User: The site on hydrogenase maturation factor HypA is a helical patch of aromatic and methionine side chains, mixed with polar groups and bordered by glutamates. How can a nanobody cover the greasy part while satisfying the polar one?

Target: MHESGIAYDIYATAKRAAEDNGAVLVKAIHVDVGSMAMVNPEQVEFMFGTFIAEDEIFKGTKLVFNTVLPLAECACGYKGPEIFVCPNCGKLPHMVQGKEILVTNIEIETGEDEENPAAESPADETN

Starting nanobody: EVQLVESGGGLVQPGGSLTLSCAASGFTFSTSVMAWYRQAPGKKRELVAGIRTNGLTIYMDSVKGRFTISRDNAKNSVYLQMNSLRAEDTAVYYCARLRPRPGSSGFEVDSWGQGTLVTVSS

Expert: Burying nonpolar surface generally helps, while polar groups stripped of water need new partners. All structures and binding effects here are predictions from scoring modelled interfaces, not measurements. Numbering runs sequentially along each chain, without an antibody scheme. Each design makes substitutions in the current lead, initially the starting nanobody.

User: What does T57→I + S104→R do? T57 in CDR2 grazes target M47, and S104 in CDR3 rests on target G60.

Expert: The pair is expected to reduce affinity sharply. No reliable bound arrangement emerges, so contacts cannot show which substitution is responsible.

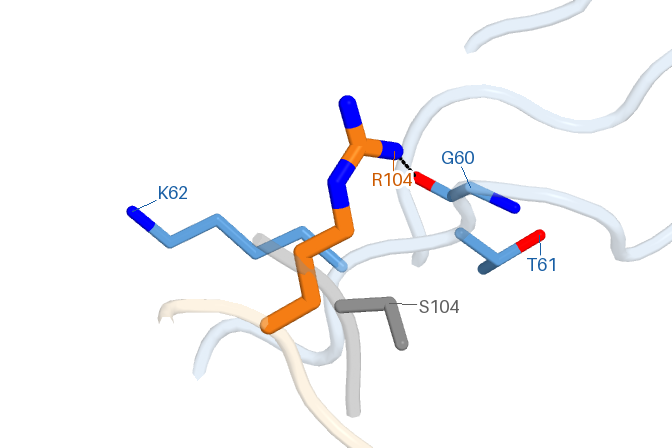
S104→R near target G60, T61 and K62, with the old side chain gray, the new one orange and the target's residues blue. Only one of the repeated predictions is pictured each time, with dashes for its possible hydrogen bonds; the discussion ignores those that don't recur across predictions.

User: And G106→H + V109→T in CDR3? G106 skims target G49, I52 and T61, while V109 lies against target E54.

Expert: This design is inferior by the score, and its placement is uncertain. Histidine may crowd a spot where the loop runs close to the target.

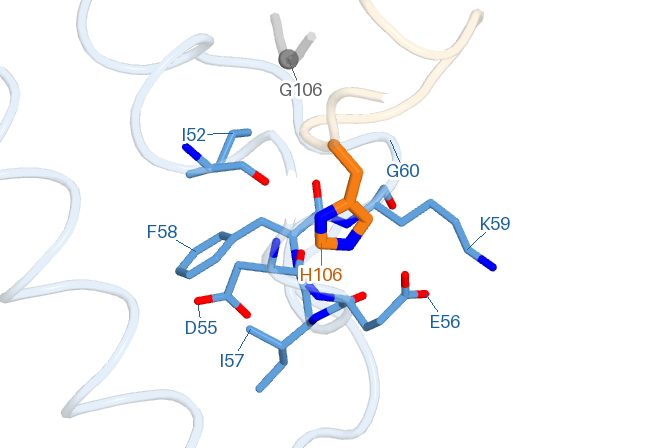
G106→H, overlaid on the earlier pose, near target I52 and D55 through G60.

User: How about G103→D + S104→K? G103 lightly meets target G60 and K62, beside the contact S104 makes.

Expert: A large drop in affinity is expected. There is no dependable pose, but losing a flexible glycine could distort CDR3.

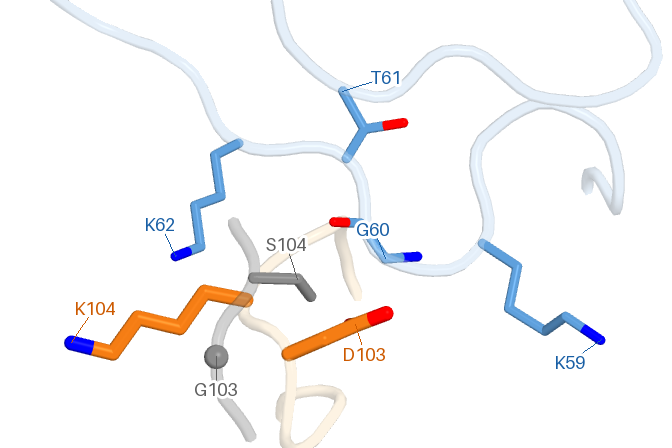
G103→D + S104→K, overlaid on the earlier pose, beside target K59 through K62.

User: What of V33→T + V109→I? V33 in CDR1 touches target F46, and V109 meets target E54.

Expert: By the score it is far inferior, with no clear binding geometry. A hydroxyl may suit the aromatic neighbor poorly, though the bulkier isoleucine could also matter.

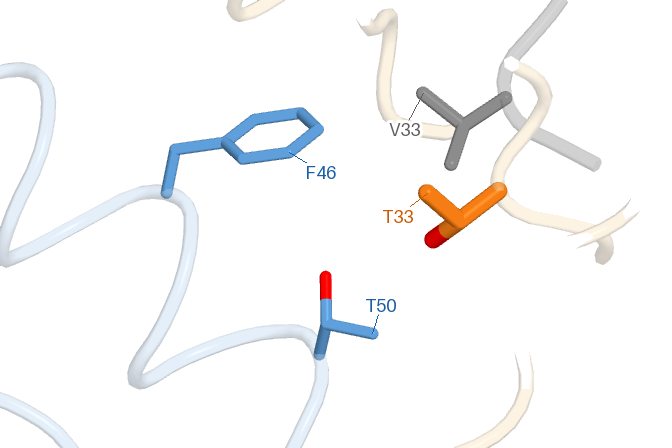
V33→T beside target F46 and T50.

User: What happens with R101→S + S104→N? These CDR3 residues lean on target K59 and G60, respectively.

Expert: They are expected to reduce affinity greatly. The complex is unsettled; shortening the arginine perhaps removes support against this target loop.

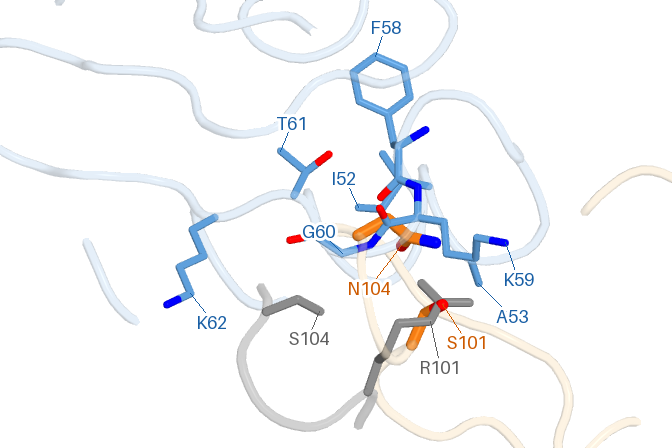
R101→S + S104→N, overlaid on the earlier pose, near target I52, A53 and F58 through K62.

User: And R101→Y + S104→V, at those same contacts?

Expert: This too is far inferior by the score and cannot be placed reliably. Bulk at position 101 is apparently insufficient in this pairing.

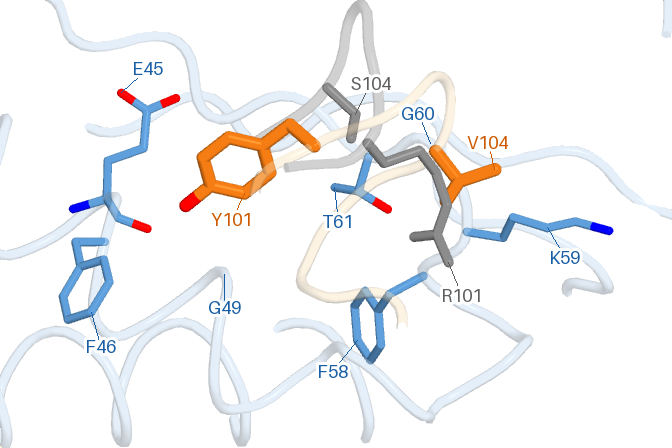
R101→Y + S104→V, overlaid on the earlier pose, with target residues including F58 through T61.

User: How does I58→G + R101→S fare? I58 in CDR2 covers target M47, T50 and F51, while R101 reaches target K59.

Expert: Expected affinity falls. No trustworthy pose results, but both substitutions remove atoms that probably supplied packing.

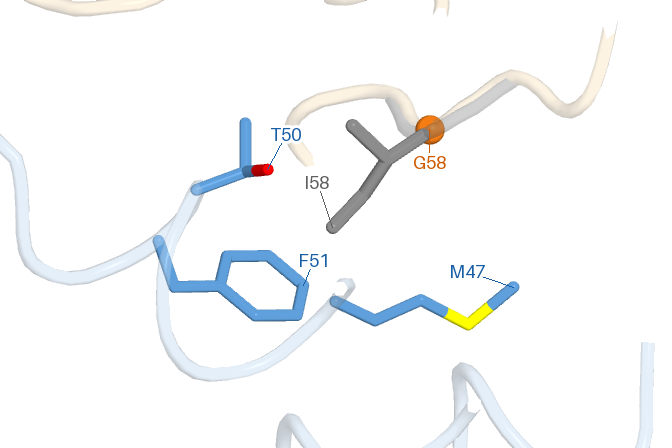
I58→G, overlaid on the earlier pose, facing target M47, T50 and F51.

User: What about R101→S + V109→A, where the nanobody touches target K59 and E54?

Expert: It is far inferior by the score, so the starting nanobody remains the current lead. Its contacts are uncertain, though trimming both side chains may leave CDR3 poorly braced.

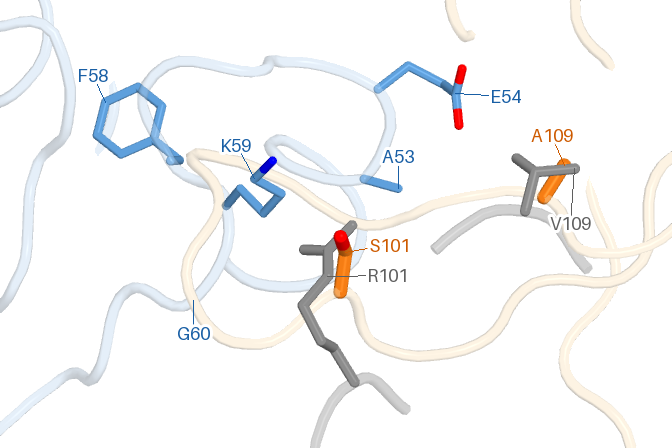
R101→S + V109→A, overlaid on the earlier pose, near target A53, E54 and F58 through G60.

User: What does R52→S + F107→Y do? R52 in CDR2 rests on target F46. F107 in CDR3 covers target F46, G49 and T50, with a backbone hydrogen bond to that glycine.

Expert: The pair is expected to enhance affinity and becomes the current lead. Both new residues still touch target F46. Y107 keeps the backbone bond but loses target T50, and framework K64 gains a hydrogen bond to target S4. Serine may spare the aromatic patch a bulky charged neighbor while tyrosine preserves ring packing, but their effects are not separated.

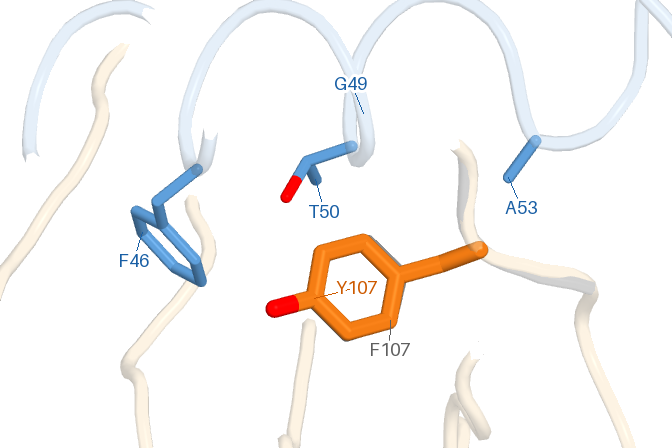
F107→Y against target F46, G49, T50 and A53.

User: And G50→A + E108→M? G50 in CDR2 only brushes target F46, as E108 in CDR3 does target A53.

Expert: Superior by the score, this takes over as the current lead. A50 now presses against target T50, and Y107 regains its contact there, while M108 stays marginal. The methyl may fill a small gap, or removing a negative charge may help near an acidic surface.

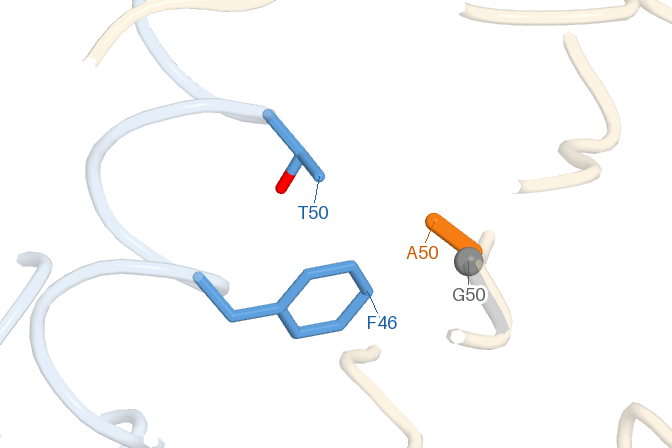
G50→A beside target F46 and T50.

User: How about T31→D + I58→S? T31 in CDR1 has no consistent partner, while I58 now touches target S4, F46, M47, T50 and F51.

Expert: These are expected to enhance affinity, and both carry forward into the current lead. S58 keeps target F46, M47 and T50 and hydrogen-bonds to the threonine. Nearby, L56 meets target E42, and the T57 backbone bonds to target Q43. A small polar residue may let CDR2 settle closer, although D31, still without a steady contact, could contribute indirectly.

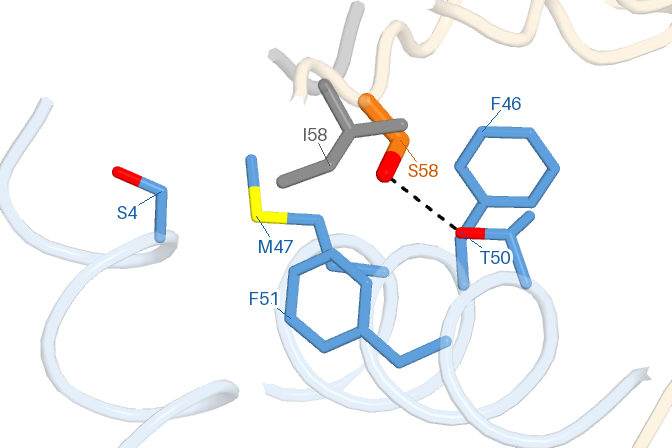
I58→S among target S4, F46, M47, T50 and F51.

User: What of A50→Q + M108→G? A50 sits on target T50, and M108 grazes target A53.

Expert: Affinity is expected to fall steeply, and no convincing pose emerges. Glutamine may overfill the space alanine occupies, and glycine may loosen CDR3.

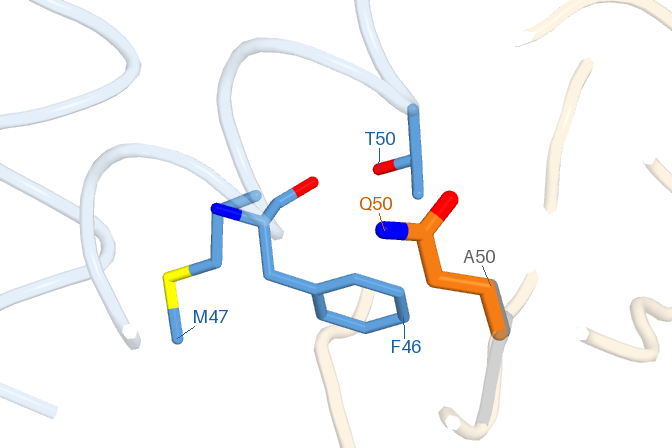
A50→Q, overlaid on the earlier pose, near target F46, M47 and T50.

User: And A50→G + R99→S? Besides that same alanine, it changes a CDR3 arginine with no lasting target contact.

Expert: The score is about level, and the current lead stands. G50 gives up target T50 and just brushes target F46, while S99 finds no steady partner. This suggests the alanine methyl is dispensable, unless the serine compensates.

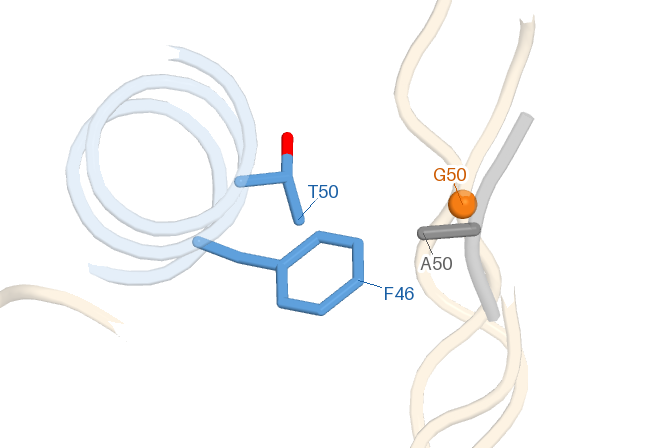
A50→G beside target F46 and T50.

User: What happens with T57→S + S104→L? The T57 backbone bonds to target Q43. S104 touches target G60 and now bonds to the backbone of target T61.

Expert: Expected affinity is essentially unchanged, so neither is kept. S57 loses its bond, while L104 spreads over target G60, T61 and K62. R101 gains bonds to the backbone of target I52 and F58, but S105 lets go of target E45. Gains and losses may cancel, and position 104 can evidently hold a larger residue here.

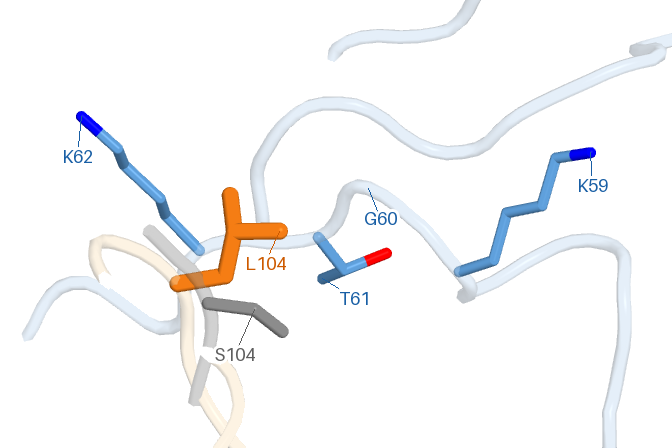
S104→L alongside target K59 through K62.

User: How does V33→K + M108→D fare? V33 lies against target F46, and M108 skims target A53.

Expert: It is inferior by the score. K33 still reaches target F46, but D108 has no stable contact. Y107 loses its backbone bond to target G49, and S105 trades packing on target K62 and L63 for target F48. The new charges may shift CDR3, at a cost that a new bond from R101 to the backbone of target A53 does not repay.

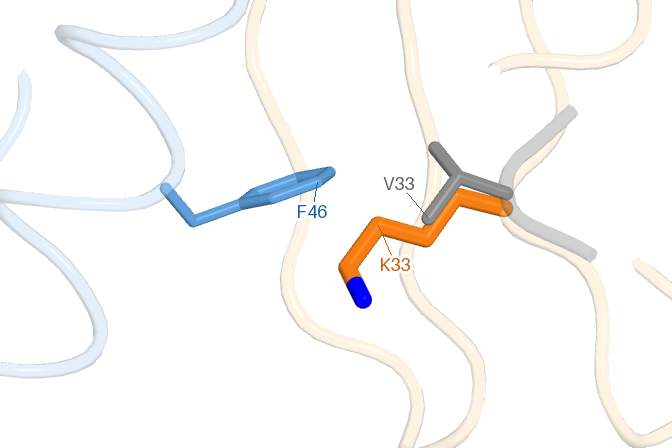
V33→K beside target F46.

User: What about Y107→W + M108→G? Y107 covers target F46, G49 and T50, with M108 at the edge of target A53.

Expert: This is expected to reduce affinity. W107 retains the packing and backbone bond, and G108 loses only a faint contact, so the contacts explain little. Extra loop flexibility or the larger ring could be responsible.

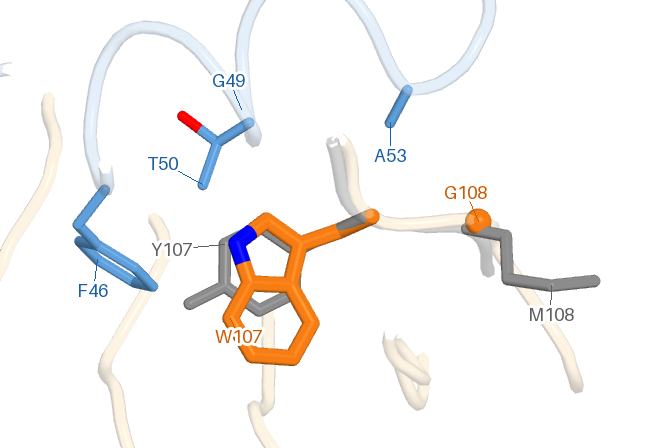
Y107→W + M108→G near target F46, G49, T50 and A53.

User: And T57→L + S58→L? The T57 backbone and S58 hydrogen-bond to target Q43 and T50, respectively.

Expert: It roughly ties by the score, leaving the current lead in place. Both bonds disappear, and A50 and Y107 come off target T50, but L58 covers target F46, M47, T50 and F51. Added hydrophobic burial plausibly offsets the losses.

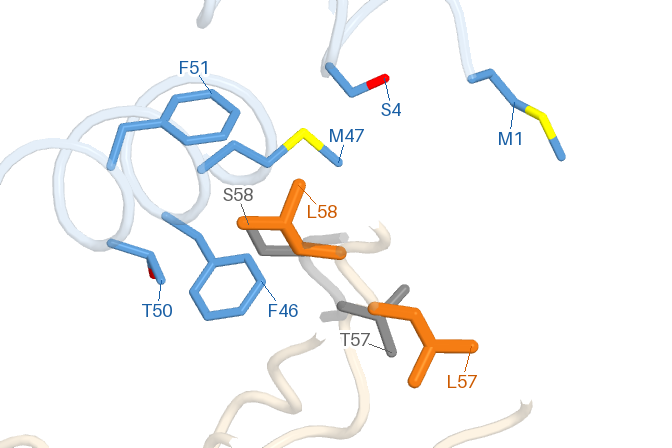
T57→L + S58→L among target M1, S4, F46, M47, T50 and F51.

User: What does I51→V + S58→R do? I51 in CDR2 grazes target F46, while S58 nestles against target F46, M47 and T50.

Expert: It is expected to reduce affinity greatly. V51 stays peripheral. R58 touches target M47 and F51 and hydrogen-bonds to target T50, but leaves target F46, while L47 and A50 lose their packing on target T50. The long charged side chain may disrupt more than its bonds recover.

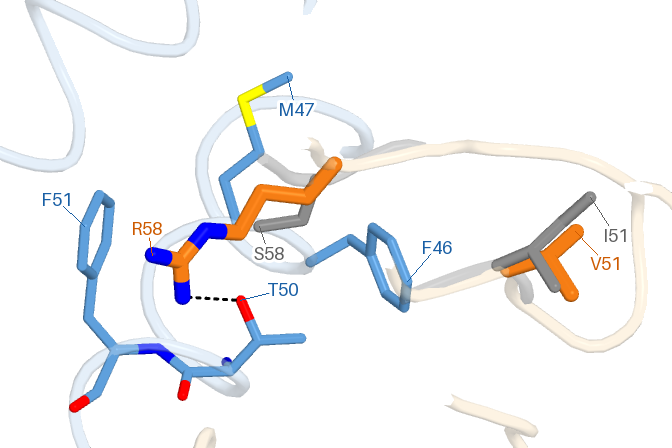
I51→V + S58→R near target F46, M47, T50 and F51.

User: Which design comes out best overall?

Expert: The current lead, carrying T31→D + G50→A + R52→S + I58→S + F107→Y + E108→M. It is far superior to the start by the score, with a moderately confident predicted interface.

Its sequence: EVQLVESGGGLVQPGGSLTLSCAASGFTFSDSVMAWYRQAPGKKRELVAAISTNGLTSYMDSVKGRFTISRDNAKNSVYLQMNSLRAEDTAVYYCARLRPRPGSSGYMVDSWGQGTLVTVSS

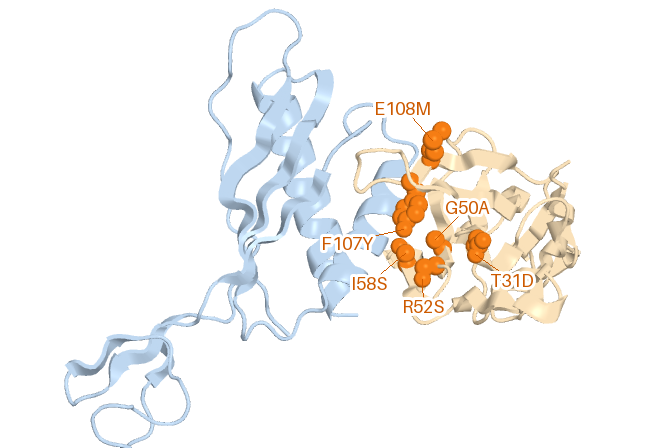
The whole final complex, with the target pale blue, the nanobody pale orange and side chains that differ from the start as orange spheres.

User: What does this target want from a binder?

Expert: The predictions favor compact side chains and an aromatic ring around target F46 and T50, supplied by nanobody V33, A50, S52, S58 and Y107 and flanked by L47 and L56. Position 58 accommodates either a hydrogen-bonding serine or a hydrophobic leucine. At the polar rim, N54, the T57 backbone and K64 bond to target E42, Q43 and S4, respectively.

They also favor preserving the CDR3 contacts: S105 bonding to target E45 and the backbone of target T61 and L63, Y107 pairing with the backbone of target G49, and R101 and V109 resting on target K59 and E54.

They disfavor long polar or charged residues at nanobody positions 33, 50 and 58, replacing R101, V109 or the glycines at 103 and 106, and placing glycine or aspartate at 108. Because the substitutions come in pairs, each single-position preference remains an inference.